# Maturing a nanobody against a paired-tyrosine helix

Two neighboring tyrosines mark the site studied here. They sit on a helix of a COX assembly mitochondrial protein from the Mamiellales, a group of green algae. Around them lie nonpolar side chains and many charged ones, so a binder has to offer both greasy surface and well-placed polar groups.

The target, which may be one domain of the protein: MRADAVLKKEEEAIITLMKERALGRCREAQRAYYECVRGRTLSVAWACREDARAMSACLNAHTNAATLARMKTQWAEAGKPSIEDRSRPPRCFDED

The starting nanobody: QVQLVESGGGPVEAGGSLRLSCAASGRTFSANARAWFRQAPGKEREFLSVLNWDIDFTSIADSVKGRFTMSRDPAKITVYLQMNGLKPEDTAVYYCAARDGFYPGIPRNAEEYADWGQGTQVTVSS

Predicted complex (target, then binder):
């Protein structure tokens, strides 16, 4: 992040937005995993391991250090718009 | 930090029904795994149910399956526990809990949850 500083509370808010966005982008992978889990009482970890791996891979693709750094930069370059209302995230994050 | 407030507990006769509510508020983090636990006197907290907010998926503990259901109201940022066919052994303090839903799995252990409500007492008389 070039010349800008990010306060700890603002960083936590951006991390939260990144995670929420990742969960939304990975909704299909989440659904596949939890549909595999539905109705099973035994061997869920083994039986659903491919769906678990796919869900984790999708989430990690959207919640890594590079993504966080990029979101912080987008936010700073947009003039640090308010990020307190999570139902209305700033549009500067739409570029992903 | 999310703030969780349970309501809807109270005395009820055996065979009766109650609906518990858990409203969430807060400025920094809205956890998308929401759970109900209960704790009877002298016992460990018992997992009852969890809801994955993003996909509206619920998992209910086998011990209460068929009697309890979990649901949500997205407009009120609230989850519910509908309890039917209540028995005296259901007497407990009922807790709402939250964590981020980032990891695969069904988080059944109380230690996996960072945010907790104060609890609401349910007392089922014979």
């Amino acid at each position: 992040m070039r010349a800008d500083a990010v306060l700890k509370k603002e960083e936590e808010a951006i991390i939260t937005l990144m995670k929420e966005r990742a969960l939304g982008r990975c909704r299909e992978a989440q659904r596949a995993y939890y549909e595999c889990v539905r109705g099973r009482t035994l061997s869920v970890a083994w039986a659903c391991r491919e769906d678990a791996r796919a869900m984790s891979a999708c989430l990690n693709a959207h919640t890594n250090a590079a993504t966080l750094a990029r979101m912080k930069t987008q936010w700073a370059e947009a003039g640090k718009p308010s990020i307190e209302d999570r139902s209305r995230p700033p549009r500067c994050f739409d570029e992903d | 930090q999310v703030q969780l407030v349970e309501s809807g507990g109270g005395p009820v006769e055996a065979g009766g029904s109650l609906r518990l509510s858990c409203a969430a508020s807060g400025r920094t983090f809205s956890a998308n795994a929401r759970a109900w636990f209960r704790q009877a006197p002298g016992k460990e907290r018992e997992f009852l149910s969890v809801l994955n907010w993003d996909i509206d998926f619920t998992s209910i503990a086998d011990s209460v399956k068929g009697r309890f259901t979990m649901s949500r109201d997205p407009a009120k940022i609230t989850v519910y526990l509908q309890m039917n066919g209540l028995k005296p052994e259901d007497t407990a303090v009922y807790y709402c809990a939250a964590r981020d839903g980032f990891y695969p799995g069904i988080p059944r252990n109380a230690e996996e949850y960072a945010d907790w409500g104060q609890g609401t007492q349910v007392t089922v008389s014979s």

Residues are numbered sequentially along each chain. Nothing here was measured in a laboratory: structures and binding effects alike are computational predictions.

In the starting model, the tyrosines were target Tyr33 and Tyr34. Binder CDR2 placed Ile55 and Phe57 against target Tyr34, while CDR3 placed Pro104 on target Tyr33 and Ile106 on target Tyr34. Binder Asp100 formed a salt bridge with target Lys19, and binder Arg27 paired with target Glu84.

Each mutant below was built on the current lead, meaning the best design up to that point.

## Phe29 to Trp, Ser30 to Asp

Both substitutions fell in CDR1. Phe29 lightly touched target Thr16 and Arg86, and Ser30 lay near target Glu20. The mutant scored below the starting design, which remained the current lead. No reliable placement was predicted, so its new contacts are unknown. One likely problem was Asp30, whose negative charge would sit poorly near target Glu20.

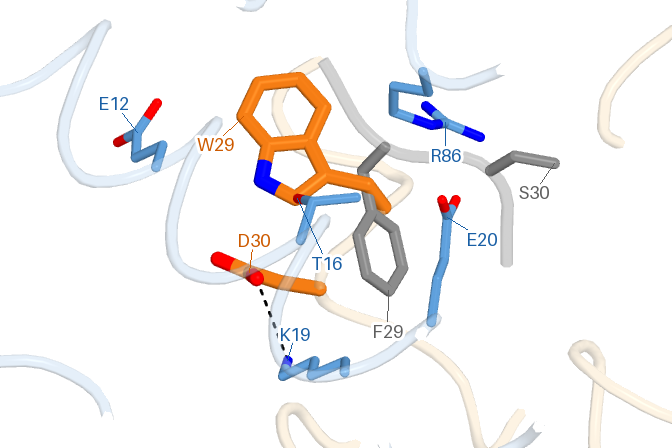
Phe29 to Trp and Ser30 to Asp, old side chains in gray and new ones in orange, near target Thr16, Glu20 and Arg86 in blue. Only one of the repeated predictions is pictured each time, with dashes for its possible hydrogen bonds; the description keeps to bonds found in a majority of the models.

## Ser30 to Glu, Phe102 to Gly

Here Ser30, near target Glu20, became another acid, and Phe102 in CDR3, which packed on target Leu59, became glycine. The pair was predicted to be deleterious, and the lead stood. Again the model gave no trustworthy pose. Glycine has no side chain with which to cover target Leu59, which may have contributed alongside the acid.

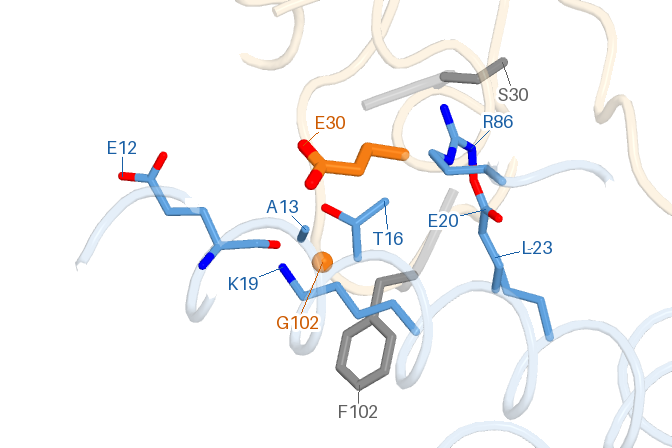
Ser30 to Glu and Phe102 to Gly, with the mutant laid onto the earlier pose, near target Glu20 and Leu23.

## Asp54 to Asn, Phe57 to Leu, Phe102 to Val

In CDR2, Asp54 packed on target Leu23 and made a backbone hydrogen bond to target Arg27, while Phe57 packed on target Tyr34 and Arg38. In CDR3, Phe102 covered target Leu59. Together the three substitutions were predicted to boost binding by a large margin, and all were carried forward.

The Asn54 side chain now hydrogen-bonded to the backbone of target Leu23 and to target Arg27 and Gln30. Leu57 kept its partners and added target Glu35; Val102 still packed on target Leu59. The Asp100 salt bridge disappeared, so the gain came despite a loss. A neutral amide probably suited this polar stretch, but the three effects cannot be separated.

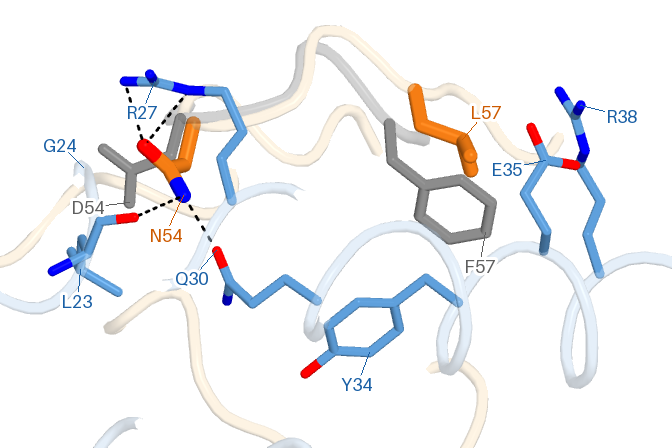
Asp54 to Asn and Phe57 to Leu, near target Leu23, Arg27, Gln30, Tyr34, Glu35 and Arg38.

## Thr58 to Gln, Ser59 to Arg, Val102 to Ile

Thr58 made a backbone hydrogen bond to target Arg38, its neighbor Ser59 lightly touched the same arginine, and Val102 packed on target Leu59. This mutant scored far below the current lead, which was kept. Gln58 preserved the backbone bond, but the whole pose shifted: Ile102 moved onto target Lys19 and Leu23, and Asn54 lost its side-chain bonds to target Leu23 and Arg27. Placing Arg59 beside target Arg38 may have added repulsion between like charges.

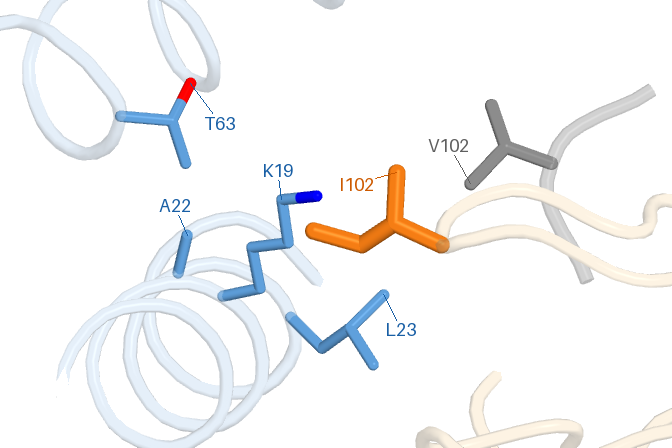
Val102 to Ile, with the old binder laid onto the new pose, near target Lys19, Leu23 and Thr63.

## Asn52 to Trp, Leu57 to Phe, Gly105 to Leu

Asn52 lightly touched target Gln30 and Tyr34. Leu57 packed on target Tyr34, Glu35 and Arg38, and Gly105 made a backbone hydrogen bond to target Tyr33. The combination was computed to be strongly unfavorable, leaving the lead in place. Trp52 did pack on target Tyr34, and the Asp100 salt bridge returned. Yet Leu105 lost the backbone bond, and Asn54 lost its side-chain contacts with target Leu23 and Arg27. The added bulk may have disturbed those polar contacts.

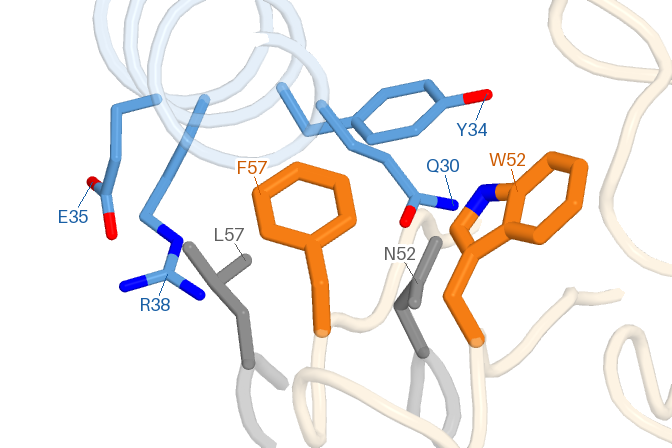
Asn52 to Trp and Leu57 to Phe, near target Gln30, Tyr34, Glu35 and Arg38.

## Thr58 to Val, Pro104 to Leu

Thr58 held its backbone hydrogen bond to target Arg38, and Pro104 in CDR3 only grazed target Tyr33. Their replacement was predicted to diminish binding, so neither substitution was adopted. Leu104 packed more fully on target Tyr33 and Arg27 gained a hydrogen bond to target Thr16, while Val58 lost the backbone bond. With gains and losses mixed, the contacts do not clearly explain the result.

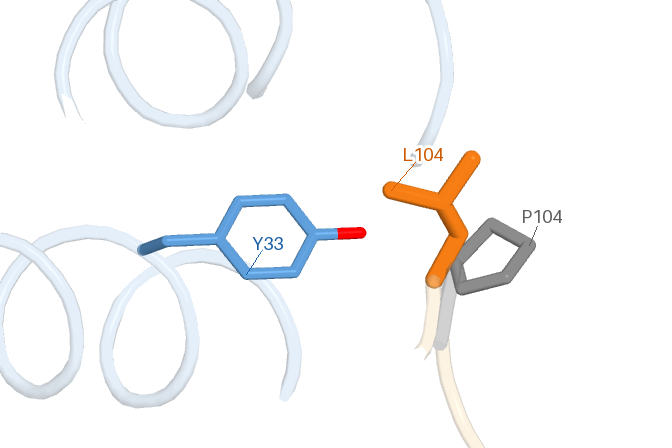
Pro104 to Leu, near target Tyr33.

## Asn32 to Asp, Leu57 to Phe, Glu112 to Asp

Asn32 in CDR1 packed on target Leu23, Leu57 on target Tyr34, Glu35 and Arg38. Glu112 had no steady target contact. The mutant scored far below the lead and was set aside. Asp32 let go of target Leu23, Phe57 no longer reached target Glu35, and the Thr58 backbone bond was lost. A charged side chain is probably a poor neighbor for nonpolar target Leu23.

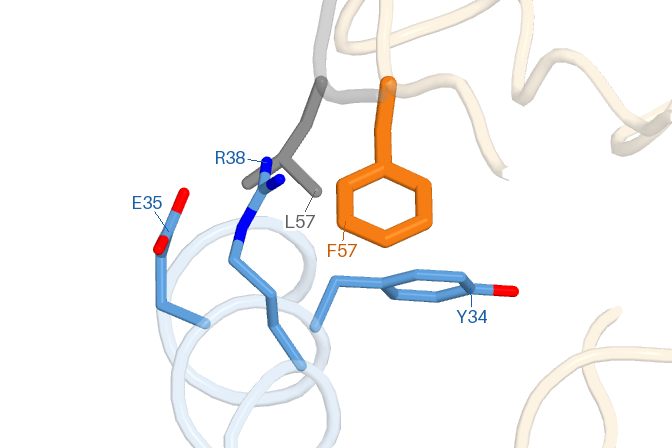
Leu57 to Phe, near target Tyr34, Glu35 and Arg38.

## Leu57 to Phe, Val102 to Phe, Glu112 to Asp

This mutant put phenylalanine at two contact positions: Leu57, on target Tyr34, Glu35 and Arg38, and Val102, on target Leu59. Glu112 again touched nothing steadily. A large drop was predicted, and the lead survived. Phe102 actually reached more of the target, packing on Lys19, Leu23, Leu59 and Thr63. However, the pose shifted, and Ile55 and Thr58 lost backbone hydrogen bonds to target Arg31 and Arg38. The larger rings may have forced that shift.

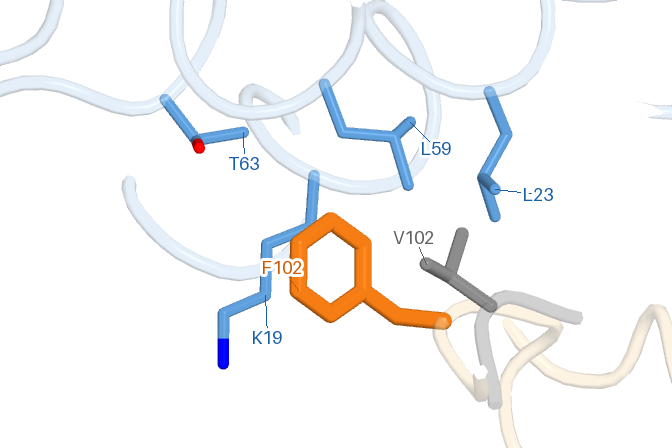
Val102 to Phe, with the old binder laid onto the new pose, near target Lys19, Leu23, Leu59 and Thr63.

## Phe29 to Val, Leu57 to Glu, Gly105 to Leu

Phe29 now packed on target Lys19, Glu20 and Leu23. Leu57 lay on target Tyr34, Glu35 and Arg38, and Gly105 kept its backbone bond to target Tyr33. Changing all three was computed to be highly unfavorable; the lead was unchanged. The mutant had no dependable pose. Glu57 would bring a negative charge near target Glu35, a plausible cost, though target Arg38 is also close.

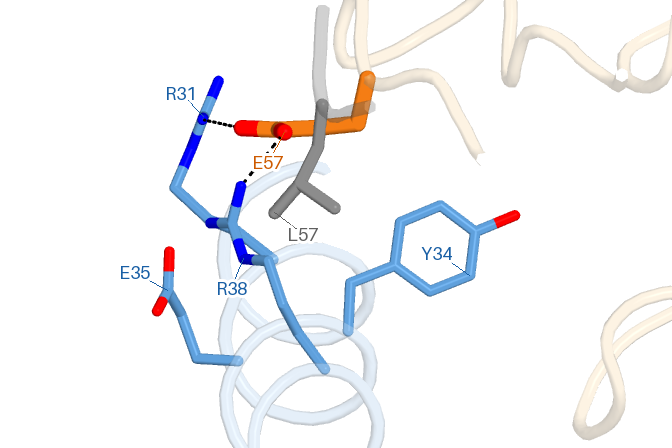
Leu57 to Glu, near target Tyr34, Glu35 and Arg38.

## Asn32 to Asp, Leu57 to Phe, Ala114 to Asp

Asn32 and Leu57 held the contacts already described, with target Leu23 and with target Tyr34, Glu35 and Arg38. Ala114 had no steady target contact. The outcome was strongly deleterious by prediction, and nothing was carried forward. Asp32 merely brushed target Leu23, and the Thr58 backbone bond was lost, although Asn52 gained a hydrogen bond to target Tyr34. As before, a charge beside target Leu23 offers a reasonable partial explanation.

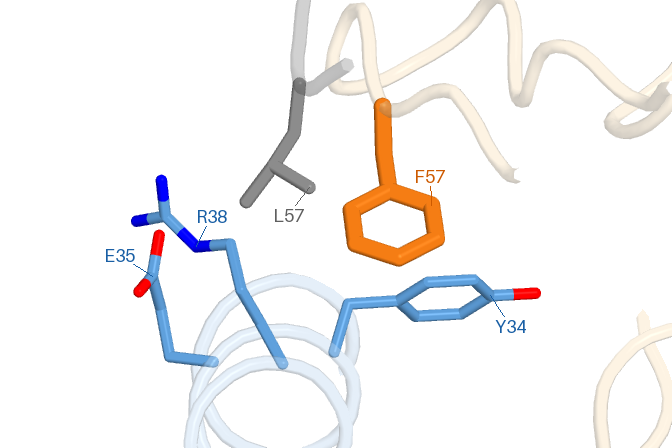
Leu57 to Phe, near target Tyr34, Glu35 and Arg38.

## Phe29 to Leu, Leu57 to Pro, Ile106 to Met

Phe29 packed on target Lys19, Glu20 and Leu23; Leu57 on target Tyr34, Glu35 and Arg38; Ile106 on target Val37. With all three replaced, the mutant scored far below the lead, which stayed as it was. No pose could be trusted. Leu29 is nonpolar but lacks an aromatic ring, which may matter here.

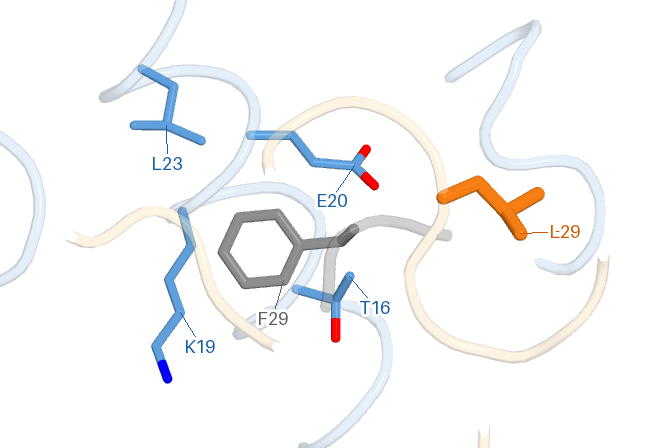
Phe29 to Leu, with the mutant laid onto the earlier pose, near target Thr16, Lys19, Glu20 and Leu23.

## Phe29 to Ile, Leu57 to Val, Pro104 to Val

These substitutions kept all three positions nonpolar. Phe29 and Leu57 had the same partners as before, and Pro104 grazed target Tyr33. Binding was nevertheless predicted to diminish greatly, and the lead held. The new contacts could not be resolved. Val57 and Ile29 are smaller than the residues they replaced and may have covered less of the target.

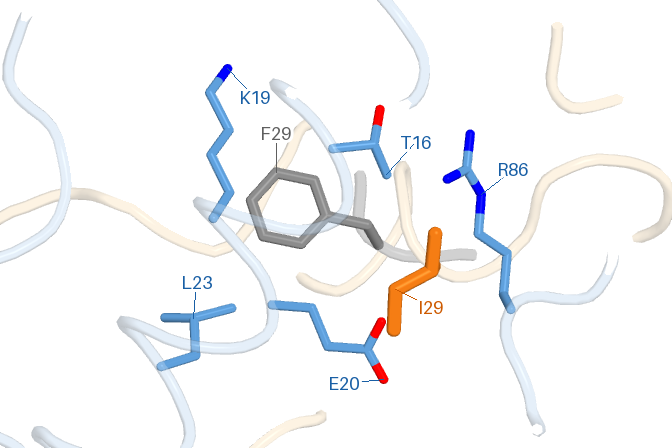
Phe29 to Ile, near target Lys19, Glu20 and Leu23.

## Ala33 to Asn, Asn52 to Thr

Ala33 in CDR1 had no steady target contact, and Asn52 in CDR2 lightly touched target Gln30 and Tyr34. The pair was predicted to be beneficial, and both substitutions joined the lead. Asn33 formed a hydrogen bond to target Tyr34, and Thr52 packed on the same tyrosine. The pose shifted: Asn32 gained a hydrogen bond to target Gln30, while Asn54 lost its side-chain bonds to target Arg27 and Gln30. Target Tyr34 can take both polar and nonpolar contacts, which probably helped.

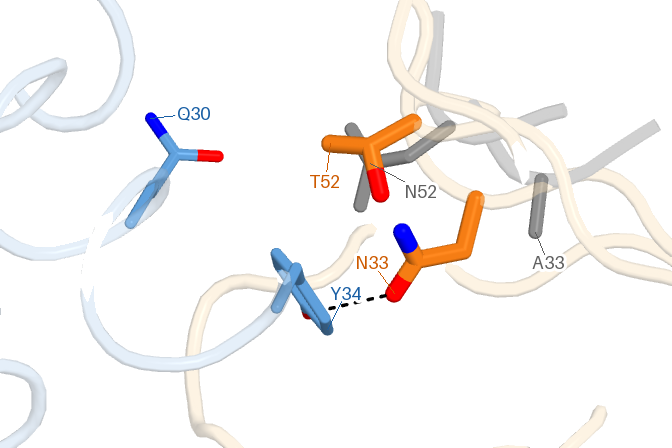
Ala33 to Asn and Asn52 to Thr, near target Gln30 and Tyr34.

## Arg27 to Gly, Phe29 to Asn, Pro104 to Asn

In the updated lead, Arg27 formed a salt bridge with target Glu12, though it also lay near target Arg86. Phe29 packed on target Thr16 and Glu20, and Pro104 on target Tyr33, Ala52, Met55 and Ser56. Replacing them was computed to be severely unfavorable, and the lead was retained. The model offered no confident placement. Asn104 would put a polar group against a largely nonpolar patch, and Gly27 could not form the salt bridge.

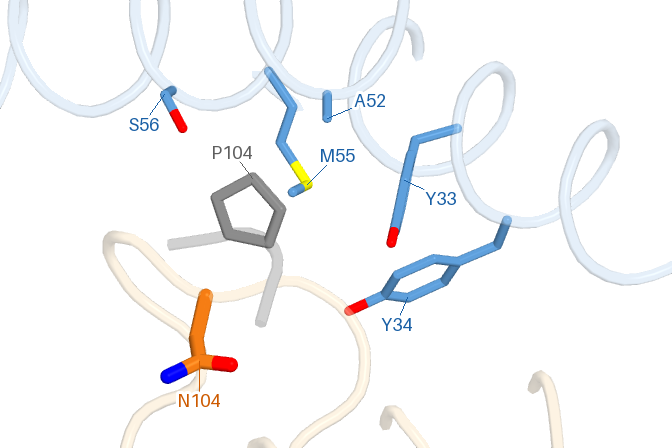
Pro104 to Asn, near target Tyr33, Ala52, Met55 and Ser56.

## Arg27 to Tyr, Ser59 to Arg, Tyr103 to Arg

Arg27 held its salt bridge with target Glu12, Ser59 packed on target Arg38, and Tyr103 lightly touched target Tyr34, Met55 and Leu59. The mutant scored far below the lead and was dropped. Tyr27 packed on target Thr16 but, being neutral, could not replace the salt bridge. Arg59 gained hydrogen bonds to the backbone of target Val37 and Arg40, yet remained against target Arg38, where like charges may have offset the benefit.

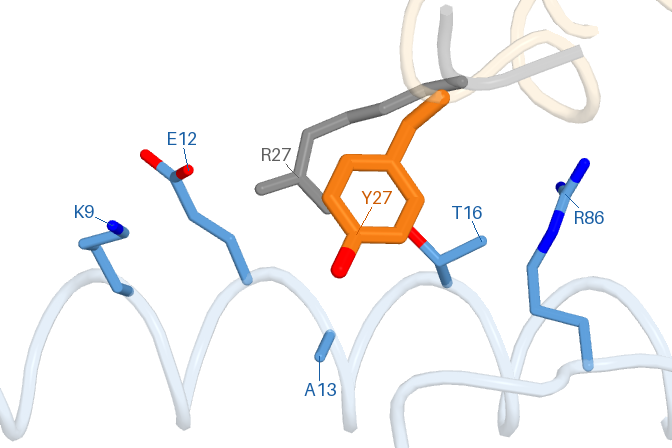
Arg27 to Tyr, near target Glu12, Thr16 and Arg86.

## Thr52 to Asn, Leu57 to Phe

Both substitutions restored residues from the starting design. Thr52 packed on target Tyr34, and Leu57 on target Tyr34 and Glu35. The double reversal was predicted to be strongly deleterious, so the lead kept Thr52 and Leu57. Asn52 still packed on target Tyr34, and Phe57 even added target Arg38. Losses appeared elsewhere, including the Asn32 hydrogen bond to target Gln30 and Pro104 packing on target Tyr33. The contacts at the changed positions do not explain the size of the drop.

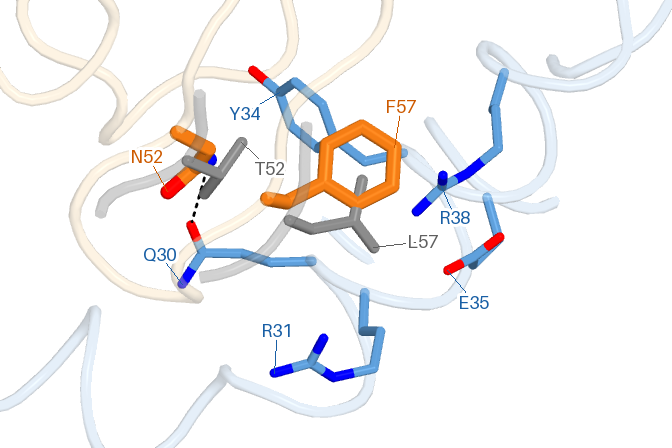
Thr52 to Asn and Leu57 to Phe, near target Tyr34, Glu35 and Arg38.

## Thr52 to Leu, Tyr103 to Asn, Gly105 to Val

Thr52 packed on target Tyr34, Tyr103 lightly touched target Tyr34, Met55 and Leu59, and Gly105 made its backbone hydrogen bond to target Tyr33. This mutant was predicted to be neutral, and its substitutions were not carried forward. All three positions kept their earlier contacts. Asn54 regained a hydrogen bond to target Gln30, but Asn33 lost its own to target Tyr34. Such exchanges may have roughly balanced.

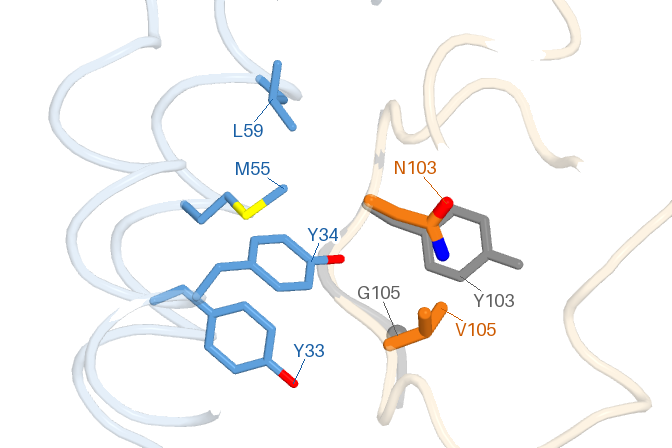
Tyr103 to Asn and Gly105 to Val, near target Tyr33, Tyr34, Met55 and Leu59.

## Asp100 to Phe, Pro107 to Glu

Asp100 formed a salt bridge with target Lys19, and Pro107 packed on target Tyr34 and Val37. Their replacement was computed to be very unfavorable, and the lead remained. Phe100 packed on target Lys19 and Leu23, while Glu107 hydrogen-bonded to target Tyr33 but left target Val37. The salt bridge between Arg27 and target Glu12 also vanished. Losing charge pairing is one likely cost, though the two substitutions were never separated.

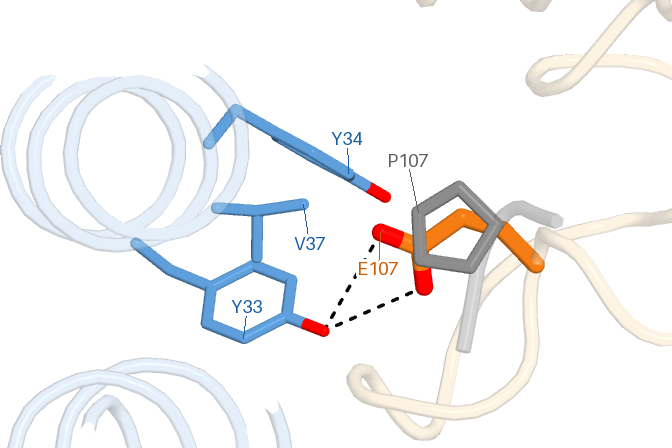
Pro107 to Glu, near target Tyr33, Tyr34 and Val37.

## Tyr103 to Val, Gly105 to Met, Arg108 to Trp

Tyr103 lightly touched target Tyr34, Met55 and Leu59. Gly105 held its backbone bond to target Tyr33, and the Arg108 side chain hydrogen-bonded to the backbone of target Thr41. The mutant scored above the current lead, and all three substitutions were carried forward. Val103 kept the same light contacts. Met105 made backbone bonds to both target tyrosines and packed on Tyr34, while Trp108 packed on target Val37 and Val44. The added nonpolar surface probably helped, outweighing the lost hydrogen bond at position 108.

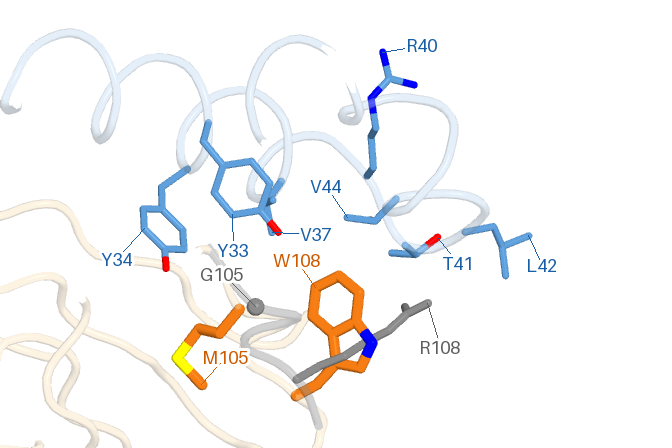
Gly105 to Met and Arg108 to Trp, near target Tyr33, Tyr34, Val37, Thr41 and Val44.

## The finished design

The best design overall was this last lead, predicted to bind far better than the start. It carried Asn33, Thr52, Asn54, Leu57, Val102, Val103, Met105 and Trp108.

Its sequence: QVQLVESGGGPVEAGGSLRLSCAASGRTFSANNRAWFRQAPGKEREFLSVLTWNIDLTSIADSVKGRFTMSRDPAKITVYLQMNGLKPEDTAVYYCAARDGVVPMIPWNAEEYADWGQGTQVTVSS

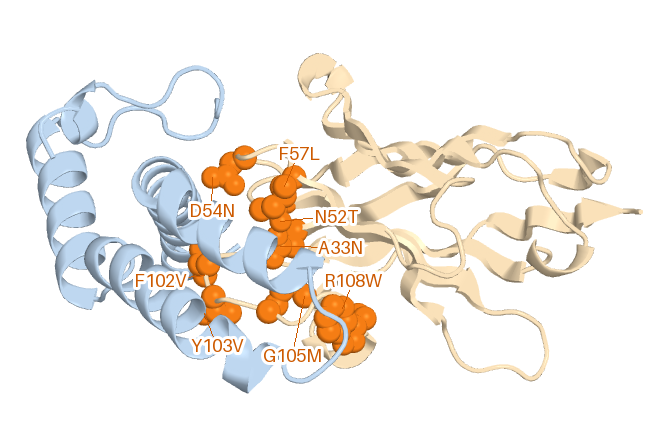
The whole final complex, with the target in pale blue, the binder in pale orange, and side chains that differ from the start as orange spheres.

## What this target wants from a binder

The predictions favor a nonpolar CDR surface around target Tyr33 and Tyr34, edged with a few polar contacts. Leucine was the best residue seen at position 57: phenylalanine, valine, proline and glutamate there all appeared in much weaker mutants, though always with other changes. Nearby, Thr52 and Asn33 both met target Tyr34. Leucine at 52 appeared in a neutral mutant, so that position may tolerate some variety.

In CDR3, the predictions favor proline at 104 for target Tyr33, Ala52 and Met55. Position 105 seems to depend on which nonpolar side chain it carries: methionine came with a gain, valine with no change, and leucine with large losses. Trp108 suits the nonpolar patch of target Val37 and Val44, although it was tested only in company. Valine is the favored choice at 102, where glycine, isoleucine and phenylalanine all accompanied losses.

Among polar positions, Asn54 is favored for its hydrogen bonds to target Leu23, Arg27 and Gln30. Asp100 can pair with target Lys19, but one lead improved while lacking that bridge, so its value is uncertain. Phe29 and Arg27 are best left alone on this evidence, since every replacement tried came with a loss.

The clearest cautions concern charge. The predictions disfavor acids at position 30, near target Glu20, and at position 32, beside target Leu23, as well as arginine at 59, against target Arg38. Since every mutant combined several substitutions, these remain well-supported suspicions. Testing the changes singly would be the natural way to sharpen them.